Fitting a minibinder to a DUF5753 surface

How does a small helical protein hold on to a surface that is greasy in some places and charged in others? Nonpolar groups favor burial, while charged groups resist giving up water unless a partner awaits them. Our target, a DUF5753 domain-containing protein from Thermomonosporaceae, mixes both kinds across strands, loops and helices.

The target sequence: MPLGAEECLSELAFELESKGWMTLPQFDTSPKFLRVIDVRVPRIGQSVMLVAAPKVPSAEQVPWYKSATGVLFGPCTAPAKAAEAVHHLLAPWVSSALQARRDTHEPFQ

The starting binder, 81 residues long: MTKEELYELIEKIKRQFQRAAQSGSSKDAAAVFKAFKPVSEEFDEIMGEDDDDDSDLYEELYIAFDELRNAAEYFYELFNR

Modelled complex:
């Protein structure tokens, strides 16, 4: 049987959590998706969902991880690679938010 | 405006916000937020009218918009405290 959406997203969640991200599965919705956050700035997040394989001859014929706006993160057979793509997209947002928090003279926390 | 036009506009602003965030510039992110606010008002109006059209396309658009709105509003709050 093909790997289901929840299984693919759970494999990605494991890889992201190993990199220090918190993952919030939204599996009771359509489409099913994963919200990825850093707990320090939880309002900054990245959704991840699945899409059917791209129609290119060299592409793997398996589902791919993507953002809600169609940014591809990688095939579901390579969740660690997709987690790297998510990390590289999301980490600058978190860094920018943490920097802005310091620059506004936030209390000593 | 049409839903397709709104989706294209949201995609454009999302890419601008992502580029500003990738550069590490919260000032640039706040500037993109200023451009985003009128679009968010139009989005709420357009998507609210079609709420009973239960398709995955509209749900994906809603997820993308909500993600962008939360990020933009958070940066706005940080700069206006």

Every structure and effect on binding here is computed, not measured in a laboratory. Each design edits the current lead, initially the starting binder.

Design 1. We begin with Y74R. The binder's Tyr74, on helix 3, rests against the target's Val41, Arg43 and Ile44. Against the current lead, the edit likely loses on binding, by a wide margin. No reliable bound arrangement emerges, plausibly because it brings a positive charge beside Arg43 and into nonpolar company.

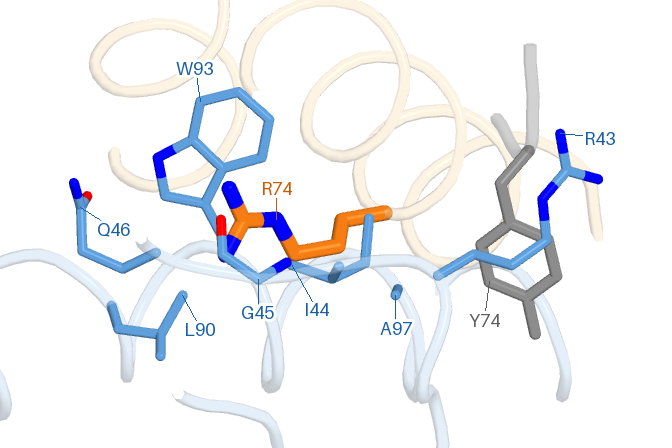
Y74R laid onto the earlier pose near target Arg43, Ile44 and Trp93, with the old side chain gray, the new one orange and target residues blue. Dashes in these pictures mark polar contacts in a single prediction; the description keeps to bonds found in a majority of the models.

Design 2. Next is Y7L+A64H+E67Q. Binder Tyr7, on helix 1, grazes target Ala68 and Thr69; binder Ala64 sits against Ala68; binder Glu67 lies along target Gly45 and Gln46, hydrogen-bonding to Gln46 and Ser47. These edits shift predicted binding very unfavorably. The binder's placement becomes uncertain. Crowding at 64 or the lost charge at 67 could be responsible.

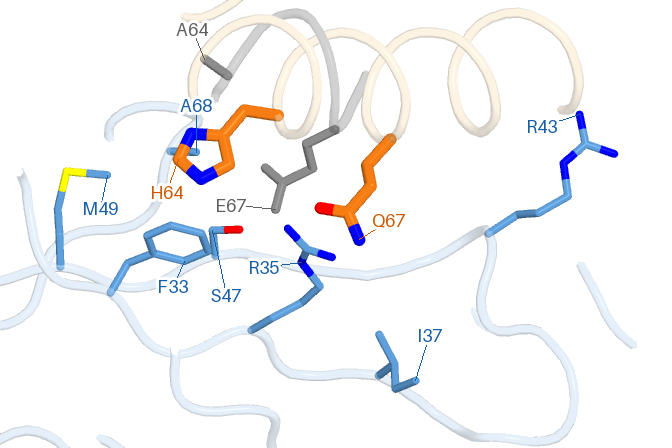
E67Q and A64H near target Arg35, Ser47 and Ala68.

Design 3. D56K+E60N+Y74K changes helix 3. Binder Asp56 hydrogen-bonds to target Ser30, binder Glu60 touches target Met49 and pairs with Lys66, and Tyr74 lies by target Arg43. Predicted binding suffers badly, and no convincing complex forms. Removing acids and adding lysines probably clashes with the site's basic residues, though we cannot single out an edit.

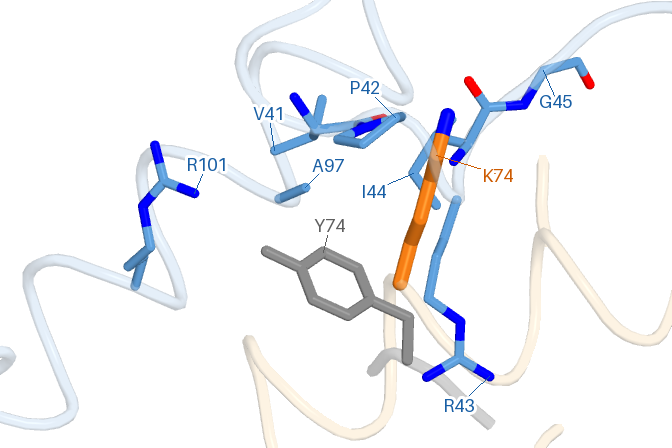
Y74K laid onto the earlier pose near target Val41, Arg43 and Ile44.

Design 4. In A64R+L78H, binder Ala64 starts against target Ala68, and binder Leu78 against target Ala100 and Arg101. This design is expected to bind more loosely. Its position on the target is unresolved, so we can only suspect that arginine is too bulky or histidine too polar.

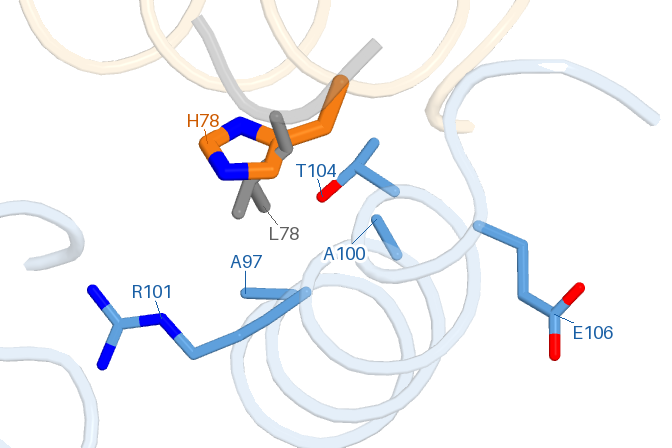
L78H near target Ala97, Ala100 and Arg101.

Design 5. Now take F17M+E67D. Binder Phe17 leans on target Trp93, and Glu67 bonds to the target strand at Gln46 and Ser47. On this prediction, binding would be about the same, so the current lead stays. Met17 still meets Trp93. The shorter Asp67 keeps the Ser47 hydrogen bonds and forms a salt bridge with target Arg35, but leaves Gly45 and Gln46, perhaps an even trade.

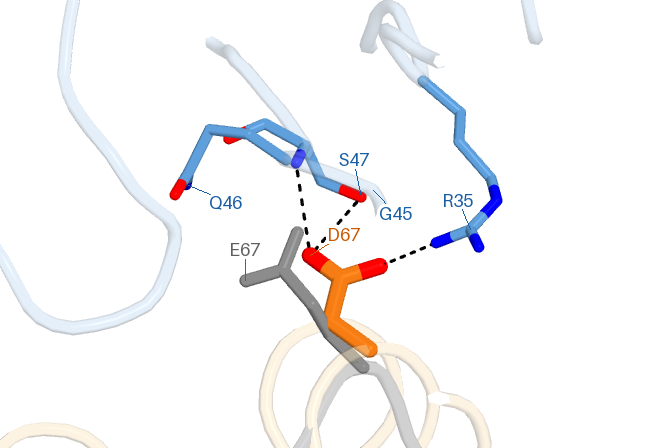
E67D near target Arg35, Gln46 and Ser47.

Design 6. I63P+N70F+L78F runs along helix 3. Binder Ile63 nestles among target Pro31, Phe33, Met49 and Ala68; binder Asn70 brushes target Arg43; Leu78 meets target Ala100 and Arg101. Against the current lead, this likely loses on binding. Phe70 reaches target Arg35 and Arg43, and Phe78 touches Arg101 and Thr104, but Pro63 retains only Phe33 and Met49. The salt bridges from binder Glu60 and Glu73 vanish. Proline may distort the helix, although it is not tested alone.

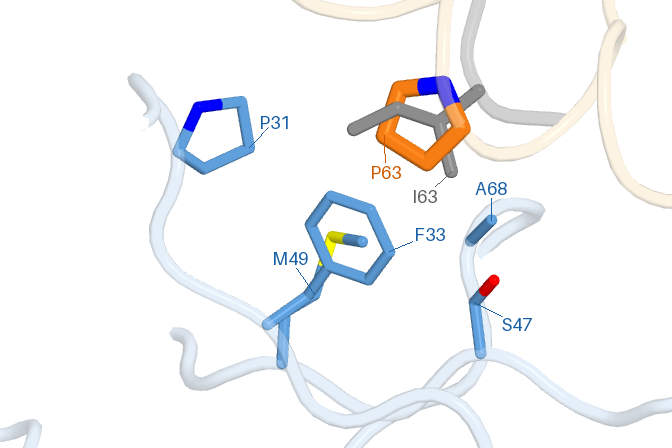
I63P near target Pro31, Phe33, Met49 and Ala68.

Design 7. Consider F17V+A71F+Y74L. Binder Phe17 and Ala71 both touch target Trp93, while Tyr74 covers target Val41, Arg43 and Ile44. These edits leave predicted binding about where it was, and we keep none. Val17 still touches Trp93, Phe71 adds target Ile44 and Gly45, and Leu74 holds Arg43 and Ile44. This region seems to tolerate different nonpolar shapes, though gains and losses may cancel.

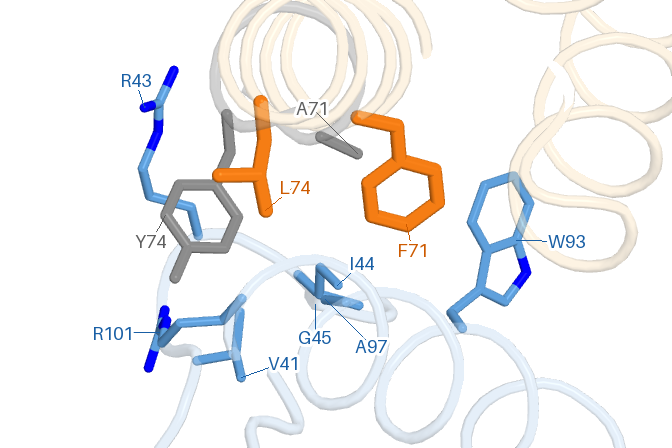
Y74L and A71F near target Arg43, Ile44 and Trp93.

Design 8. With A21G+E67A, we trim binder Ala21, at the fringe of target Pro92 and Trp93, and Glu67, hydrogen-bonded to target Gln46 and Ser47. Predicted binding suffers severely, with no dependable docking arrangement. Alanine cannot make the acid's side-chain hydrogen bonds, and glycine may loosen helix 1; either could matter.

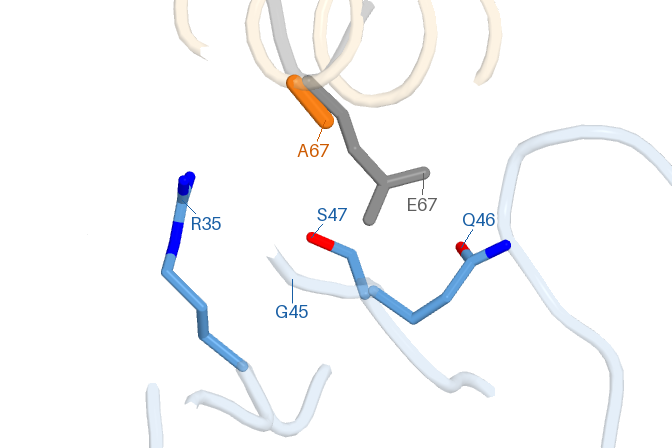
E67A near target Arg35, Gln46 and Ser47.

Design 9. Y7L+E67D pairs edits we have met separately. Binder Tyr7 only skims target Ala68 and Thr69, and Glu67 bonds to target Gln46 and Ser47. This design is predicted to bind more tightly and becomes the current lead. Leu7 settles against Thr69, Asp67 engages target Arg35 and Ser47, and the backbone of binder Ala21 gains a hydrogen bond to target Ser96. Since E67D only tied alongside F17M, the benefit may depend on its partner edit.

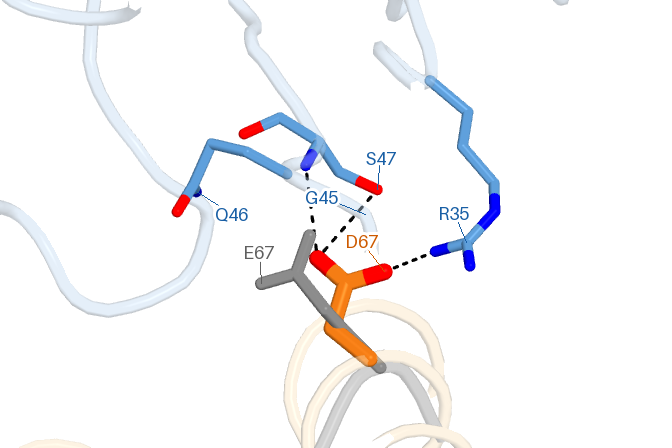
E67D near target Arg35, Gly45 and Ser47.

Design 10. E60D shortens binder Glu60, which touches target Met49 and forms a salt bridge with Lys66. On this prediction, binding would be essentially no different, and the edit is dropped. Asp60 loses Met49 but keeps Lys66, suggesting that charge matters more than length here.

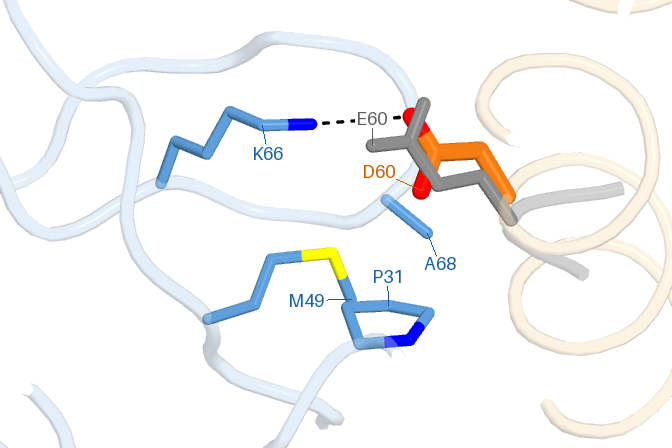
E60D near target Met49 and Lys66.

Design 11. F75L replaces binder Phe75, whose ring spans target Ile44, Trp93, Ser96 and Ala97. Against the current lead, it likely ties on binding, so Phe75 stays. Leu75 keeps only Trp93, while the backbone of binder Ala71 gains a hydrogen bond to that of target Arg43. Either this compensates, or the ring's wider reach adds little.

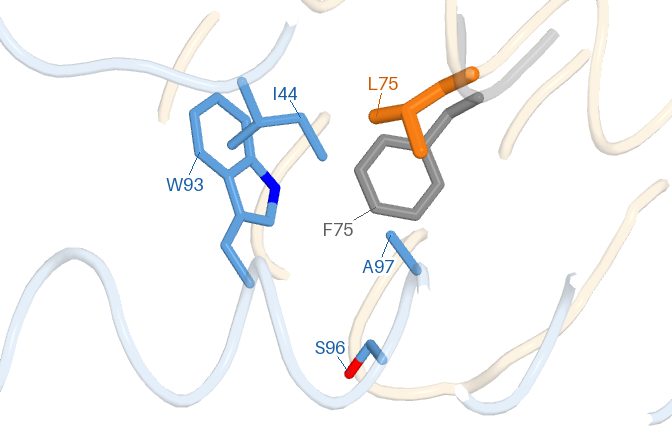
F75L near target Ile44, Trp93, Ser96 and Ala97.

Design 12. Y74L now appears alone, replacing the binder tyrosine against target Val41, Arg43 and Ile44. Placed in the current lead, it shifts predicted binding favorably, and we carry it forward. Leu74 keeps Arg43 and Ile44 and gives up Val41. The contacts alone do not explain the gain; a compact nonpolar side chain may fit more comfortably. Its tie in design 7 came with other edits and an earlier lead.

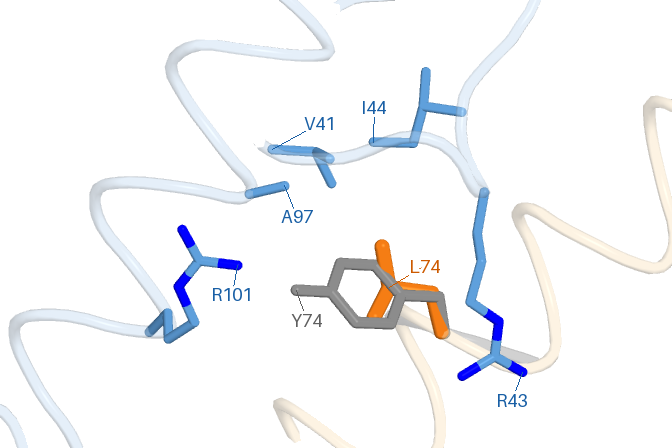
Y74L near target Val41, Arg43 and Ile44.

Design 13. In K37R+D56E, binder Lys37 on helix 2 has no lasting target contact, and Asp56 now only brushes target Ser30. Predicted binding is essentially unaffected, and neither edit is kept. Arg37 remains unengaged and Glu56 just grazes target Pro31, consistent with conservative changes away from the interface's core.

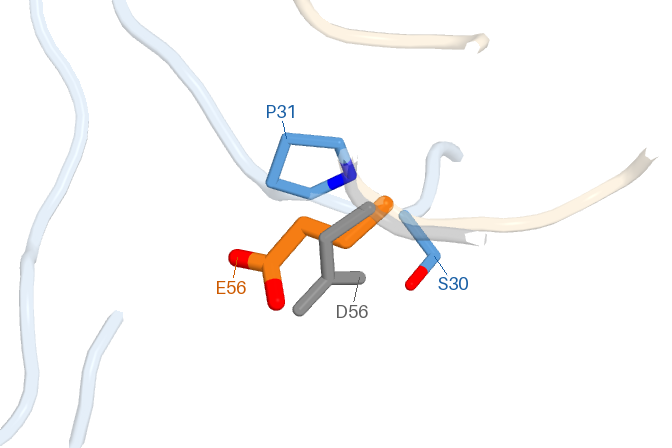
D56E near target Ser30 and Pro31.

Design 14. A21H enlarges binder Ala21, whose backbone hydrogen-bonds to target Ser96. The result is expected to bind far more loosely. His21 makes only glancing contact with Ser96, the hydrogen bond is gone, and binder Phe75 loses target Trp93. With these neighbors, the ring apparently disturbs the local fit.

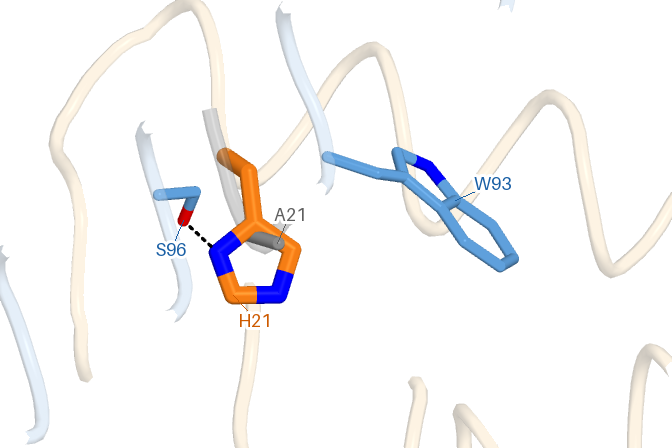
A21H near target Trp93 and Ser96.

Design 15. Take L7H+N70D+L74F. Binder Leu7 touches target Thr69, Asn70 touches target Arg43, and Leu74 meets Arg43 and Ile44. On this prediction, binding would be much weaker. Yet His7 keeps Thr69, Asp70 pairs with target Arg35, and Phe74 adds target Val41 and Ala97, although binder Leu78 loses Ala97. These contacts do not account for the drop. Restoring a ring at 74 might contribute, but it is not isolated.

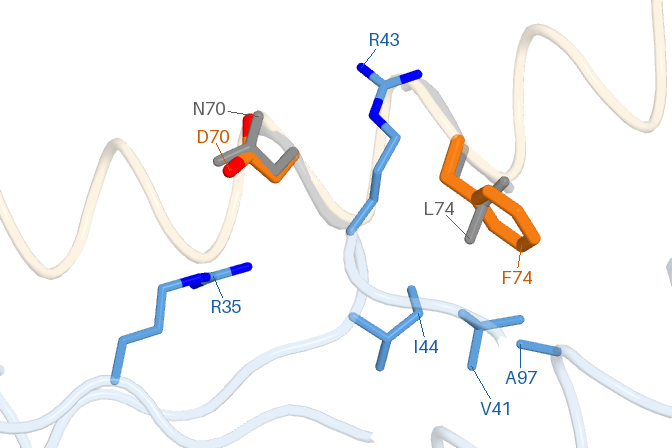
L74F and N70D near target Arg35, Arg43 and Ile44.

Design 16. In A21H+D56E+A71M, binder Ala21 bonds through its backbone to target Ser96, Asp56 skims target Ser30, and Ala71 touches target Trp93. Against the current lead, the combination likely wins on binding, and we keep it. His21 now lies against target Pro92, Trp93 and Ser96, hydrogen-bonding to the serine. Glu56 bonds to Ser30 and touches Pro31, while Met71 spans target Ile44 and Trp93. Binder Leu74 also reaches Trp93, as Lys14 and Gln18 leave it. Since histidine alone fared badly, its companions may reseat the binder enough to accommodate the ring.

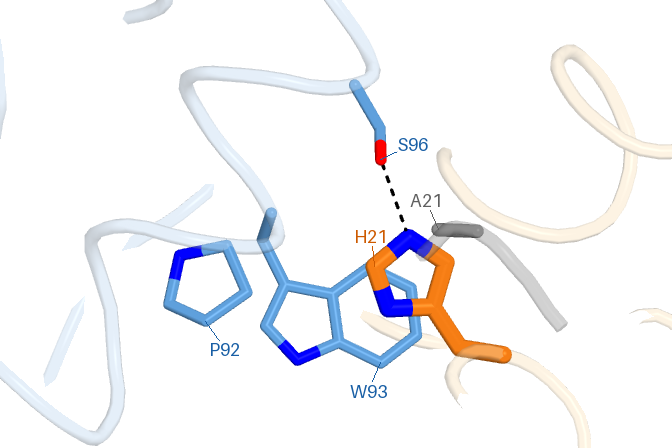
A21H near target Pro92, Trp93 and Ser96.

That design is the best overall. It carries Y7L+A21H+D56E+E67D+A71M+Y74L and is predicted to bind far better than the start, with a confidently modelled interface.

The final sequence: MTKEELLELIEKIKRQFQRAHQSGSSKDAAAVFKAFKPVSEEFDEIMGEDDDDDSELYEELYIAFDDLRNMAELFYELFNR

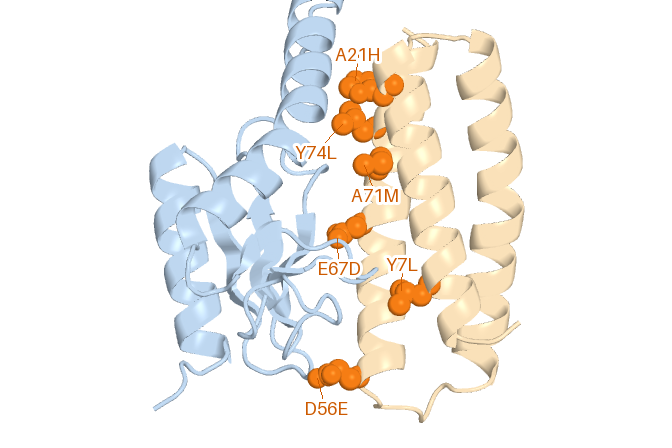
The final complex, with the target pale blue, the binder pale orange and side chains that differ from the start as orange spheres.

So what does this target want? The predictions favor a binder whose helix 3 presents nonpolar side chains to the target's Ile44 and Trp93: methionine at 71, leucine at 74 and 78, and phenylalanine or leucine at 75. Binder Ile63 covers the other nonpolar patch, at target Phe33, Met49 and Ala68.

They also favor acids facing the target's basic and hydroxyl groups: binder Asp67 at Arg35 and Ser47, either acid at 60 for Lys66, Glu77 at Arg43 and Glu56 at Ser30. On helix 1, binder Leu7 and Glu11 meet target Thr69, while His21 suits target Ser96 only in the company of Glu56 and Met71, among the designs tried.

The predictions argue against positive charge at 74. More tentatively, since these edits came in groups, they disfavor removing the acid at 67, adding bulk at 64, and placing proline at 63 or glycine at 21. Extra contacts alone do not ensure stronger predicted binding, and an edit's value can reverse with the edits that accompany it.